# Nanobody changes at a helix and strand site on a YCII-related protein

An arginine projects from a helix of the YCII-related domain-containing protein from Spirosoma, flanked by leucines and acidic residues and close to a β-strand. A 113-residue nanobody is modeled against this surface. No binding measurements enter this document, and every structure and effect is a prediction.

Target sequence: MKYVIHAYDHPASLDRRMAVRPAHLDYVRQLKANGQFILGGALLDPDGQMIGSMLMLELESDEQLRQYLLTDPYIVERVWDRIDVKPFRQADV

Starting nanobody: QVQLQESGGGLVQPGGSLRLSCAASGTTSRRIVMGWYRQAPGKERELVASILSDGYALYAESVEGRFTISRDNVKNTLYLQMNSLKPEDTAMYYCRDELSKSWGQGTQVTVSS

Here is the predicted structure of the unmutated complex.
């Protein structure tokens, strides 16, 4: 199952985001090595500052999604404030 | 720290319904992964239902279709609606904030004729 994740940082959390980012990217590389990362990156405000993230993951179960939400350094270190998760079906185009 | 208080347990006949509540305090936000667990006498605690992020929910197979997890972010309250209760649902029920690893004190549910 594919999942789309939209996450938004706590207000005034850019310094924390930058401090945690190396751990987050290491974790995303592990997801990619396991075939669980499709794409992702930072959401930007109009001035180009990072304000959140978008990720698309390929997971085999809801339990793997639960484990992701307990593990991502941006979640554990409270960089992200609000997280929206939706199952996703790619359009056949 | 997060403090959790369960309520709504009780004695009910088979086929009956109960609604459990879990009031959260000590934080104003970010209960990203919350769960209801249960523990029957002589058994280990088991996950019954989990609510993820924006209300995406998962259930143990034994309760799927009978139980519904939900939450009210304004009231900082987690709910478990339990329908079609069976004697094997008899247990102490606990809510948990998974990221803070906090537990409530539990509320007893007893399903007996």
């Amino acid at each position: 199952m594919k999942y789309v994740i939209h996450a938004y940082d706590h207000p005034a959390s850019l310094d924390r985001r930058m401090a945690v980012r190396p751990a987050h990217l290491d974790y995303v590389r592990q997801l990619k090595a396991n075939g669980q990362f499709i794409l992702g990156g930072a959401l930007l405000d109009p001035d180009g500052q990072m304000i959140g993230s978008m990720l698309m993951l390929e997971l085999e179960s809801d339990e793997q999604l639960r484990q992701y939400l307990l593990t991502d350094p941006y979640i554990v270190e409270r960089v992200w404030d609000r997280i929206d998760v939706k199952p996703f079906r790619q359009a056949d185009v | 720290q997060v403090q959790l208080q369960e309520s709504g347990g009780g004695l009910v006949q088979p086929g009956g319904s109960l609604r459990l509540s879990c009031a959260a305090s000590g934080t104003t936000s970010r209960r990203i992964v919350m769960g209801w667990y249960r523990q029957a006498p002589g058994k280990e605690r088991e996950l019954v239902a989990s609510i993820l992020s924006d209300g995406y929910a998962l259930y143990a197979e034994s309760v799927e279709g009978r139980f519904t997890i939900s939450r009210d972010n304004v009231k900082n309250t987690l709910y478990l609606q339990m329908n079609s209760l069976k004697p094997e649902d008899t247990a102490m029920y606990y809510c948990r904030d998974e990221l803070s690893k906090s537990w409530g004190q539990g509320t007893q549910v007893t399903v007996s004729s």

Numbering runs sequentially along each chain, without an antibody scheme. In the starting model, binder E98 forms a salt bridge with that arginine, target R66, while binder Y37 hydrogen-bonds to it and L47 and L58 lie against it. Every change is made in the binder, on the current lead, which is initially the starting nanobody.

## R30Q/Y56E

Judged against the current lead, the R30Q/Y56E mutant's predicted hold on the target is far looser. In CDR1, R30 hydrogen-bonds to target H10. In CDR2, Y56 hydrogen-bonds to target D62 and touches Y3, L65 and P87. The mutant cannot be placed reliably, perhaps because glutamate removes the ring and brings negative charge toward D62.

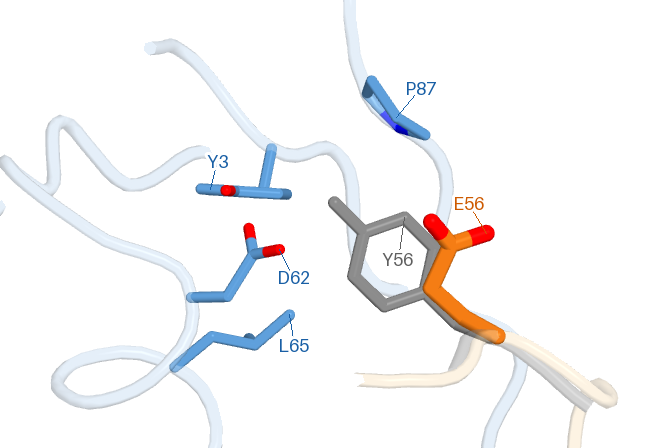
Y56E laid onto the earlier pose near target Y3, D62, L65 and P87, with the old side chain gray, the new one orange and target residues blue. These views use one predicted model apiece and draw its polar contacts as dashes; only those that persist from model to model count as bonds in the text.

## R30Q/S53G

Scoring places R30Q/S53G above the current lead in predicted binding. Q30 leaves target H10 and D81 for R78. Glycine at CDR2 position 53 gives up serine's hydrogen bond to the target I83 backbone, but binder D54 gains a backbone-to-backbone bond there and a salt bridge with target R82. The loop may sit better against the strand, although neither change is isolated. Both carry forward.

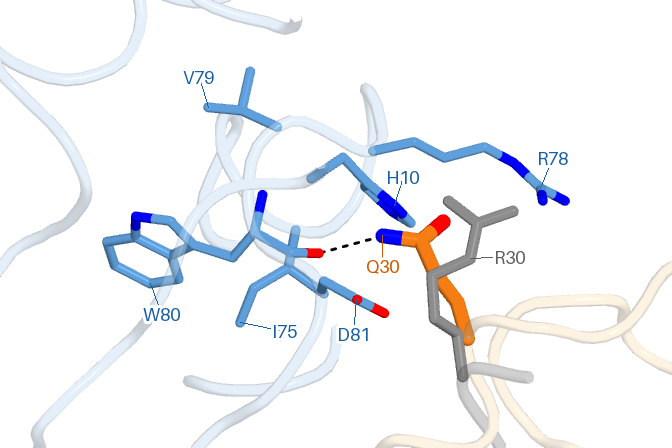
R30Q near target H10, R78 and D81.

## Y56V/L99V

In the computational screen, Y56V/L99V is predicted to weaken binding. V56 touches target L65 and V85 but loses D62 and P87. In CDR3, V99 retains target I75 and loses L70. Both valines are probably too short to cover the same surface.

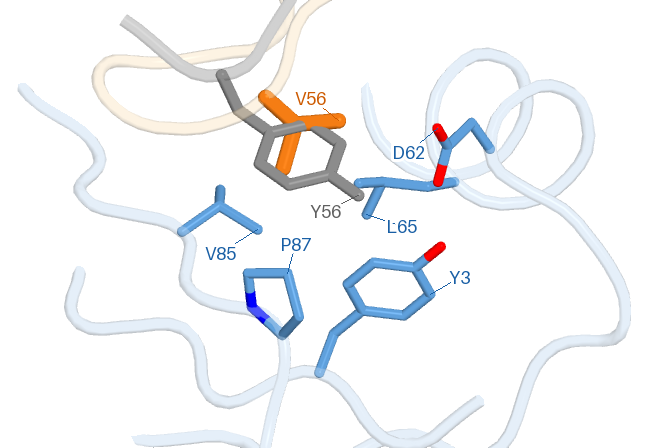
Y56V near target D62, L65, V85 and P87.

## D54E/L99R

In terms of binding, D54E/L99R presumably makes the nanobody inferior to the current lead. E54 preserves the salt bridge to target R82 and the backbone bond to I83. R99 abandons the nonpolar target residues L70 and I75 and approaches the like-charged R78, making it the likelier cause.

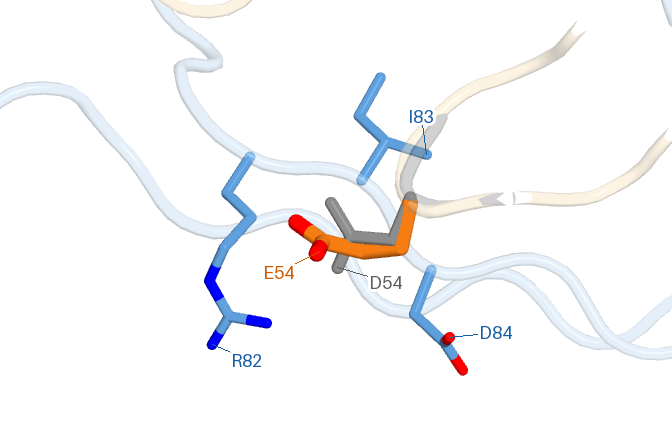
D54E near target R82, I83 and D84.

## L58I

When L58I is modeled, the complex is about as stable as before. Either isomer at this CDR2 position rests against target D62 and R66, so branching appears to matter little. The lead keeps leucine.

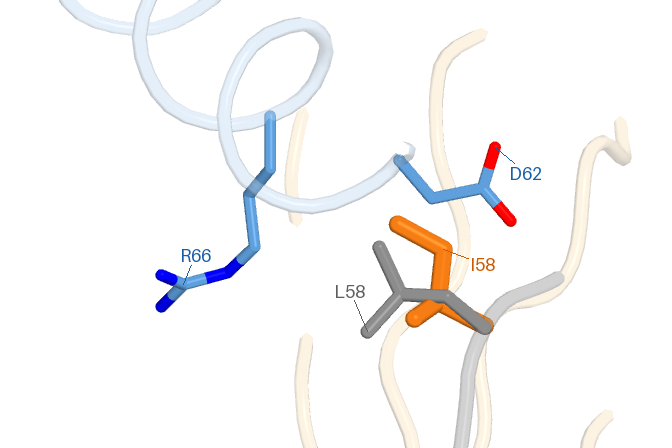
L58I near target D62 and R66.

## Q30F/L99M

For the Q30F/L99M mutant, the predicted strength of binding shrinks. F30 loses glutamine's contact with target R78 and finds no lasting replacement. M99 keeps target L70 and I75 and adds V76, so the contacts point more toward position 30.

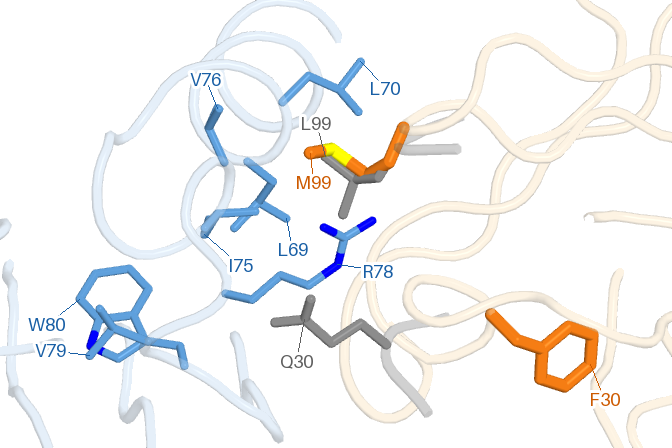
Q30F/L99M near target L70, I75, V76 and R78.

## E98Y

Judged against the current lead, the E98Y mutant's computed grip is much weaker. The CDR3 glutamate pairs with target R66 and touches L70, whereas tyrosine yields no dependable model of the complex. This single change suggests that the charge pair anchors the interface, though the ring's bulk may also interfere.

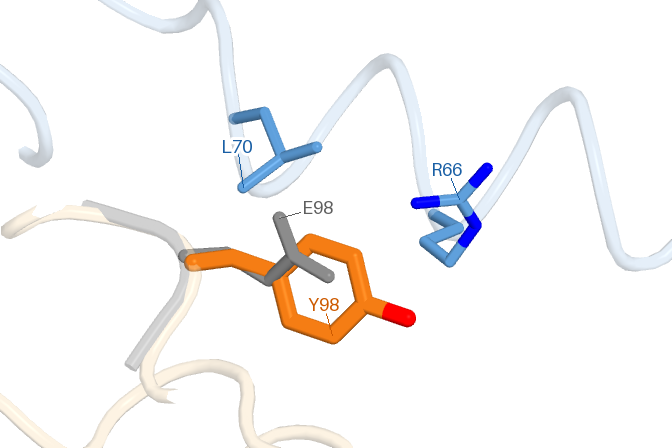
E98Y near target R66 and L70.

## S29R/D54Q

Scoring puts S29R/D54Q roughly level with the current lead in predicted binding. In CDR1, S29 only grazes target H10, and R29 lies near the like-charged R78. Q54 loses the salt bridge to target R82 but keeps the backbone bond to I83 and removes a negative charge beside D84. The salt bridge thus seems dispensable here. Neither change is kept.

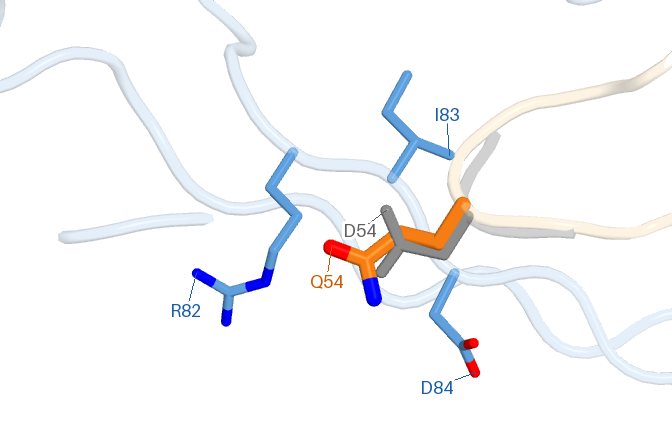
D54Q near target R82, I83 and D84.

## I32L/L58M

In the screen, I32L/L58M is predicted to leave binding essentially unchanged. Leucine at CDR1 position 32 contacts target I83 as isoleucine does. The longer M58 adds target E63 to D62 and R66, without evident net benefit. The lead is unchanged.

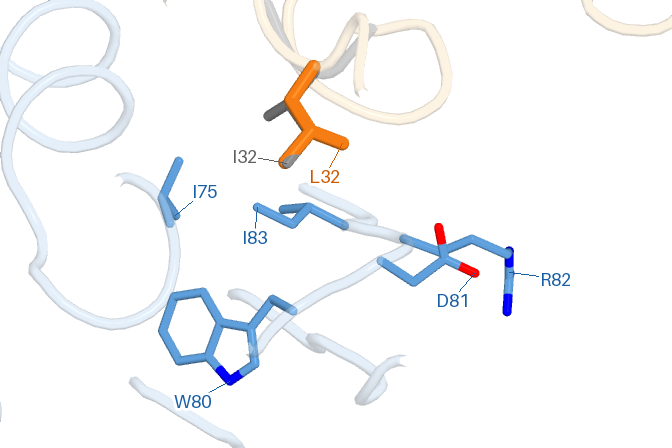
I32L near target I75, W80 and I83.

## G53Y/Y56V

As a binder, G53Y/Y56V is presumably far inferior to the current lead. Y53 merely brushes target I83 and V85, and V56 touches only D62, without tyrosine's hydrogen bond. Framework residues Y37 and L47 both lose target R66. Despite new CDR1 contacts, the redistributed bulk appears to unseat the nanobody.

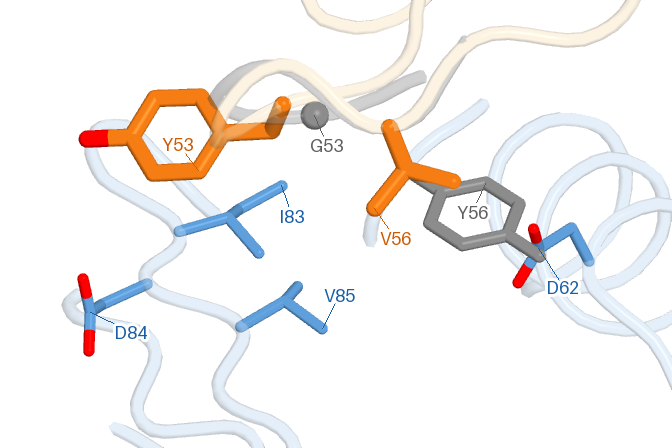
G53Y/Y56V near target D62, I83 and V85, with the old binder laid onto the new pose.

## Q30R/L58M

When Q30R/L58M is modeled, the complex is stabilized relative to the current lead. The restored R30 touches target R78 despite their like charges and hydrogen-bonds to the I75 backbone. M58 again reaches target E63. Since L58M brings no gain alongside I32L, arginine may contribute more, but this is not tested alone. Both changes carry forward.

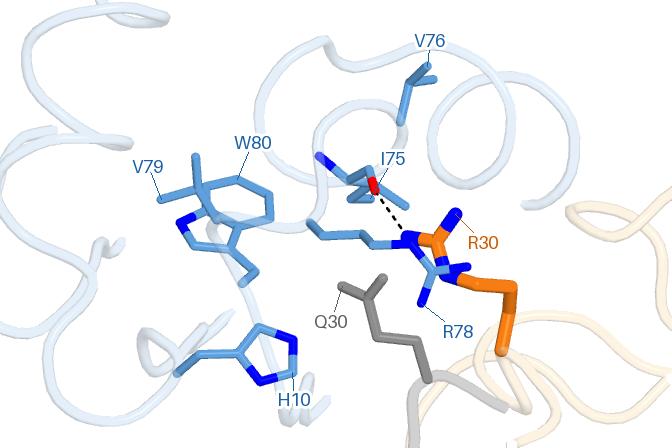
Q30R near target I75, R78 and W80.

## G55D

For the G55D mutant, the predicted strength of binding grows. G55 in CDR2 has no persistent target contact, and aspartate sits near the like-charged target D84, which does not explain the gain. Binder Y56 newly touches target V85, so a small adjustment of the loop may be responsible. This mutant becomes the current lead.

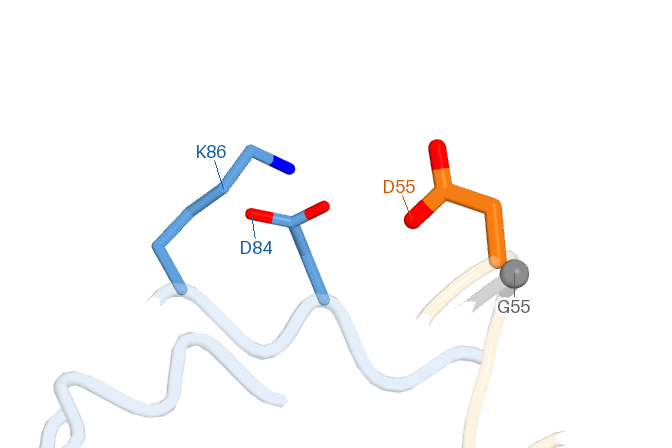
G55D near target D84 and K86.

## Y56S/E98G

Against the current lead, the Y56S/E98G mutant's predicted hold is far looser. Serine removes the ring that spans target D62, L65, V85 and P87, and glycine removes the charge partner of target R66. No credible binding arrangement emerges, plausibly because two anchors disappear together.

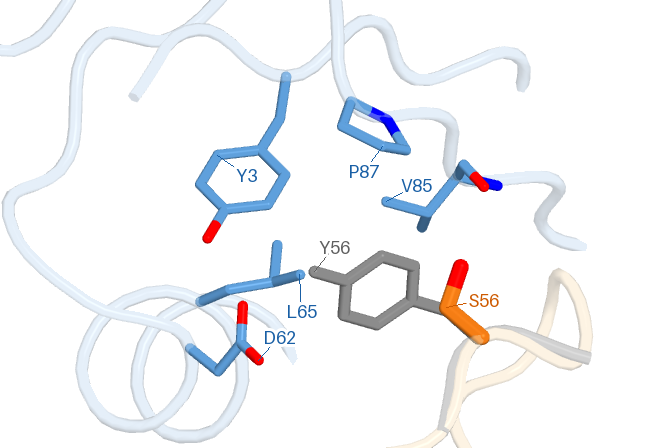
Y56S laid onto the earlier pose near target D62, L65, V85 and P87.

## G53S/M58L

Scoring places G53S/M58L far below the current lead in predicted binding, although both residues occur in the starting nanobody. S53 now hydrogen-bonds to the target V85 backbone, while binder D54 loses its backbone bond to I83 and Y56 loses V85. L58 no longer touches target R66, though binder S50 gains a hydrogen bond to it. CDR2 seems to shift along the strand.

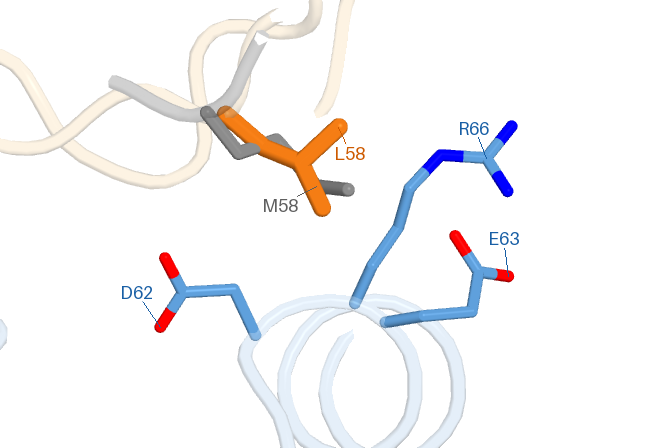
M58L near target D62, E63 and R66.

## L52I/Y56N

In the screen, L52I/Y56N is predicted to weaken binding greatly. L52 in CDR2 nestles against target L65, R66 and L69, close to the patch covered by Y56. The mutant's placement is too uncertain to assign contacts. Loss of the ring fits the other position 56 mutants, and isoleucine's share is unknown.

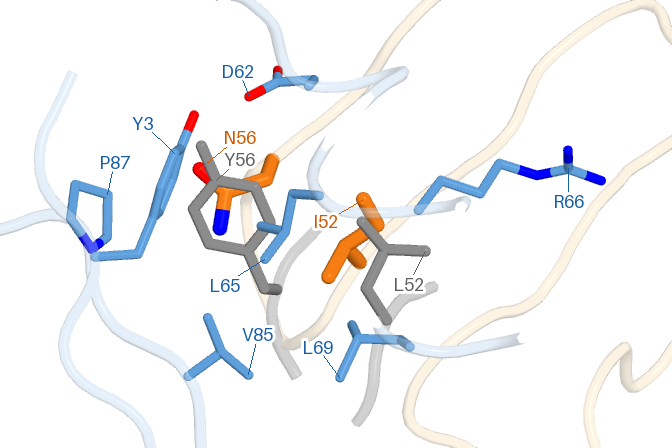
L52I/Y56N near target D62, L65, R66, L69 and P87.

## G53D

In terms of binding, G53D presumably leaves the nanobody far inferior to the current lead. Glycine only skims target L69 and I83, whereas aspartate presses against D84 and V85 and hydrogen-bonds to the V85 backbone. Binder D54 again loses its bond to I83, and Y56 its contact with V85. Repulsion from target D84 may contribute, but the similar shift with neutral serine suggests that a side chain here displaces the loop.

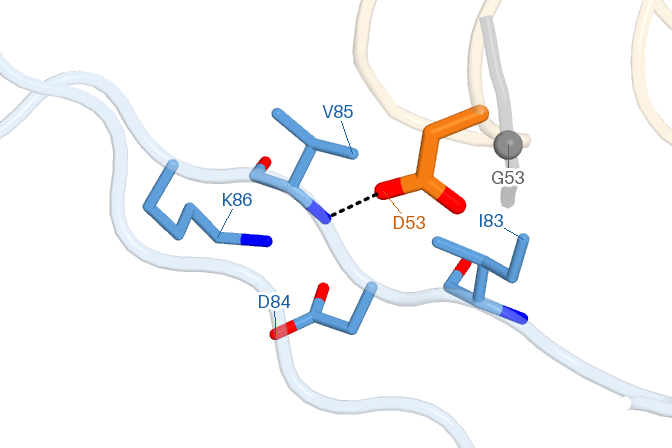
G53D near target I83, D84, V85 and K86.

## L52F/D54N

When L52F/D54N is modeled, the complex is destabilized. F52 keeps leucine's three target partners, but N54 loses both the R82 salt bridge and the I83 backbone bond, and binder M58 loses target R66. Because neutral Q54 is tolerated earlier, charge alone is an unlikely explanation, and the larger ring may push CDR2 outward.

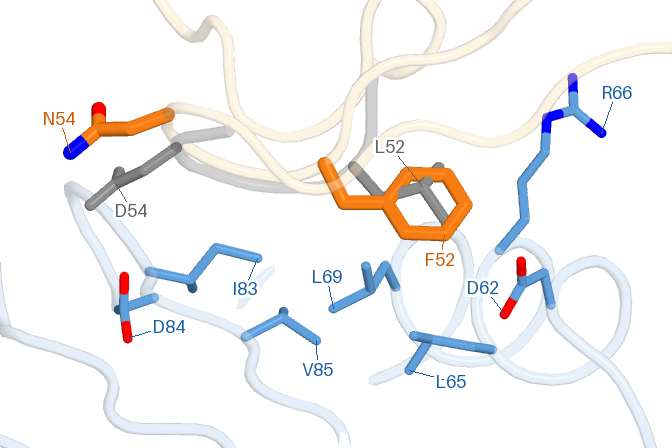
L52F/D54N near target L65, R66, L69 and I83.

## V33Y/E98Q

For the V33Y/E98Q mutant, the predicted strength of binding shrinks sharply, and no trustworthy arrangement is found. V33 in CDR1 fits against target L69 and L70, where tyrosine may be too large. Glutamine resembles E98 in shape but cannot form its salt bridge with target R66. Either change could be responsible.

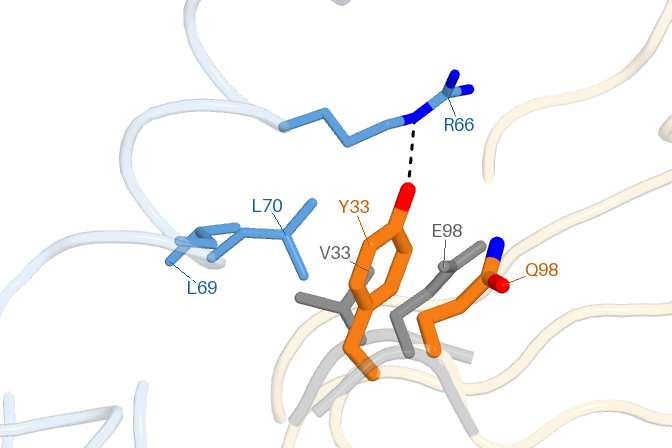
V33Y/E98Q near target R66, L69 and L70.

## R30F/G53V

Judged against the current lead, the R30F/G53V mutant's computed hold is looser. R30, which in this lead hydrogen-bonds to the target W80 backbone, gives way to a ring with no stable contact. V53 touches target L69, I83 and V85, and binder D54 trades its I83 backbone bond for bonds to V85 and K86. Binder I32 and L47 lose their contacts, again suggesting a displaced interface.

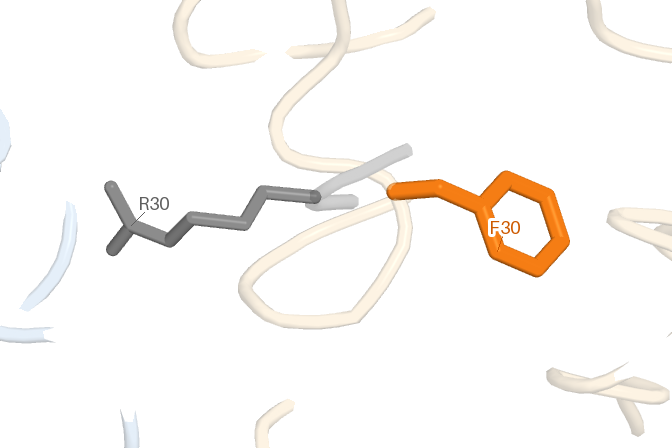
R30F with the old binder laid onto the new pose, where no target residue is near enough to be drawn.

## Final design

The best design is the lead established by G55D, which differs from the start by S53G/G55D/L58M. It is predicted to bind far better than the starting nanobody, with a confidently modeled interface.

Final sequence: QVQLQESGGGLVQPGGSLRLSCAASGTTSRRIVMGWYRQAPGKERELVASILGDDYAMYAESVEGRFTISRDNVKNTLYLQMNSLKPEDTAMYYCRDELSKSWGQGTQVTVSS

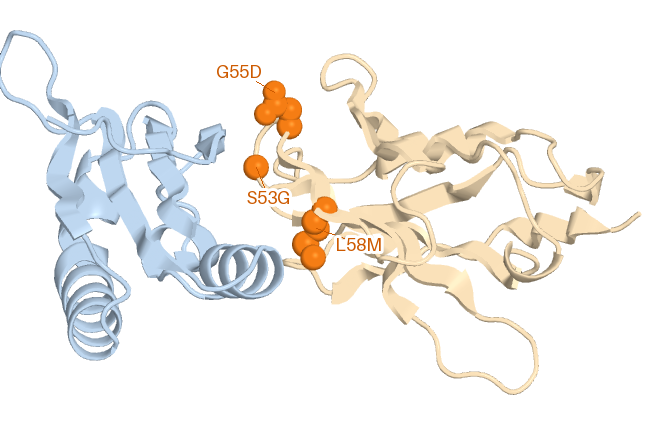
The final complex, with the target pale blue, the binder pale orange and side chains differing from the start shown as orange spheres.

## What this target wants from a binder

The predictions favor an acidic partner for target R66, supplied by binder E98 and supported by Y37 and L47. They also favor tyrosine at binder position 56, where it hydrogen-bonds to target D62 and covers L65, V85 and P87. Every mutant lacking either E98 or Y56 fares worse, although Y56 is never changed alone.

Along the target strand, the models prefer glycine at binder position 53, which apparently lets the backbone of residue 54 pair with target I83. That pairing seems more important than the salt bridge to R82. Aspartate is favored over glycine at binder position 55, for reasons the contacts leave unclear.

Target L65, L69, L70, I75 and I83 suit medium-sized aliphatic side chains, here binder I32, V33, L52 and L99. Methionine is retained at binder position 58, and arginine at 30 offers a hydrogen bond to the target backbone. The predictions argue against replacing E98, Y56 or G53 and, less directly, against aromatic rings at binder positions 30, 33 and 52 or a short or charged residue at 99.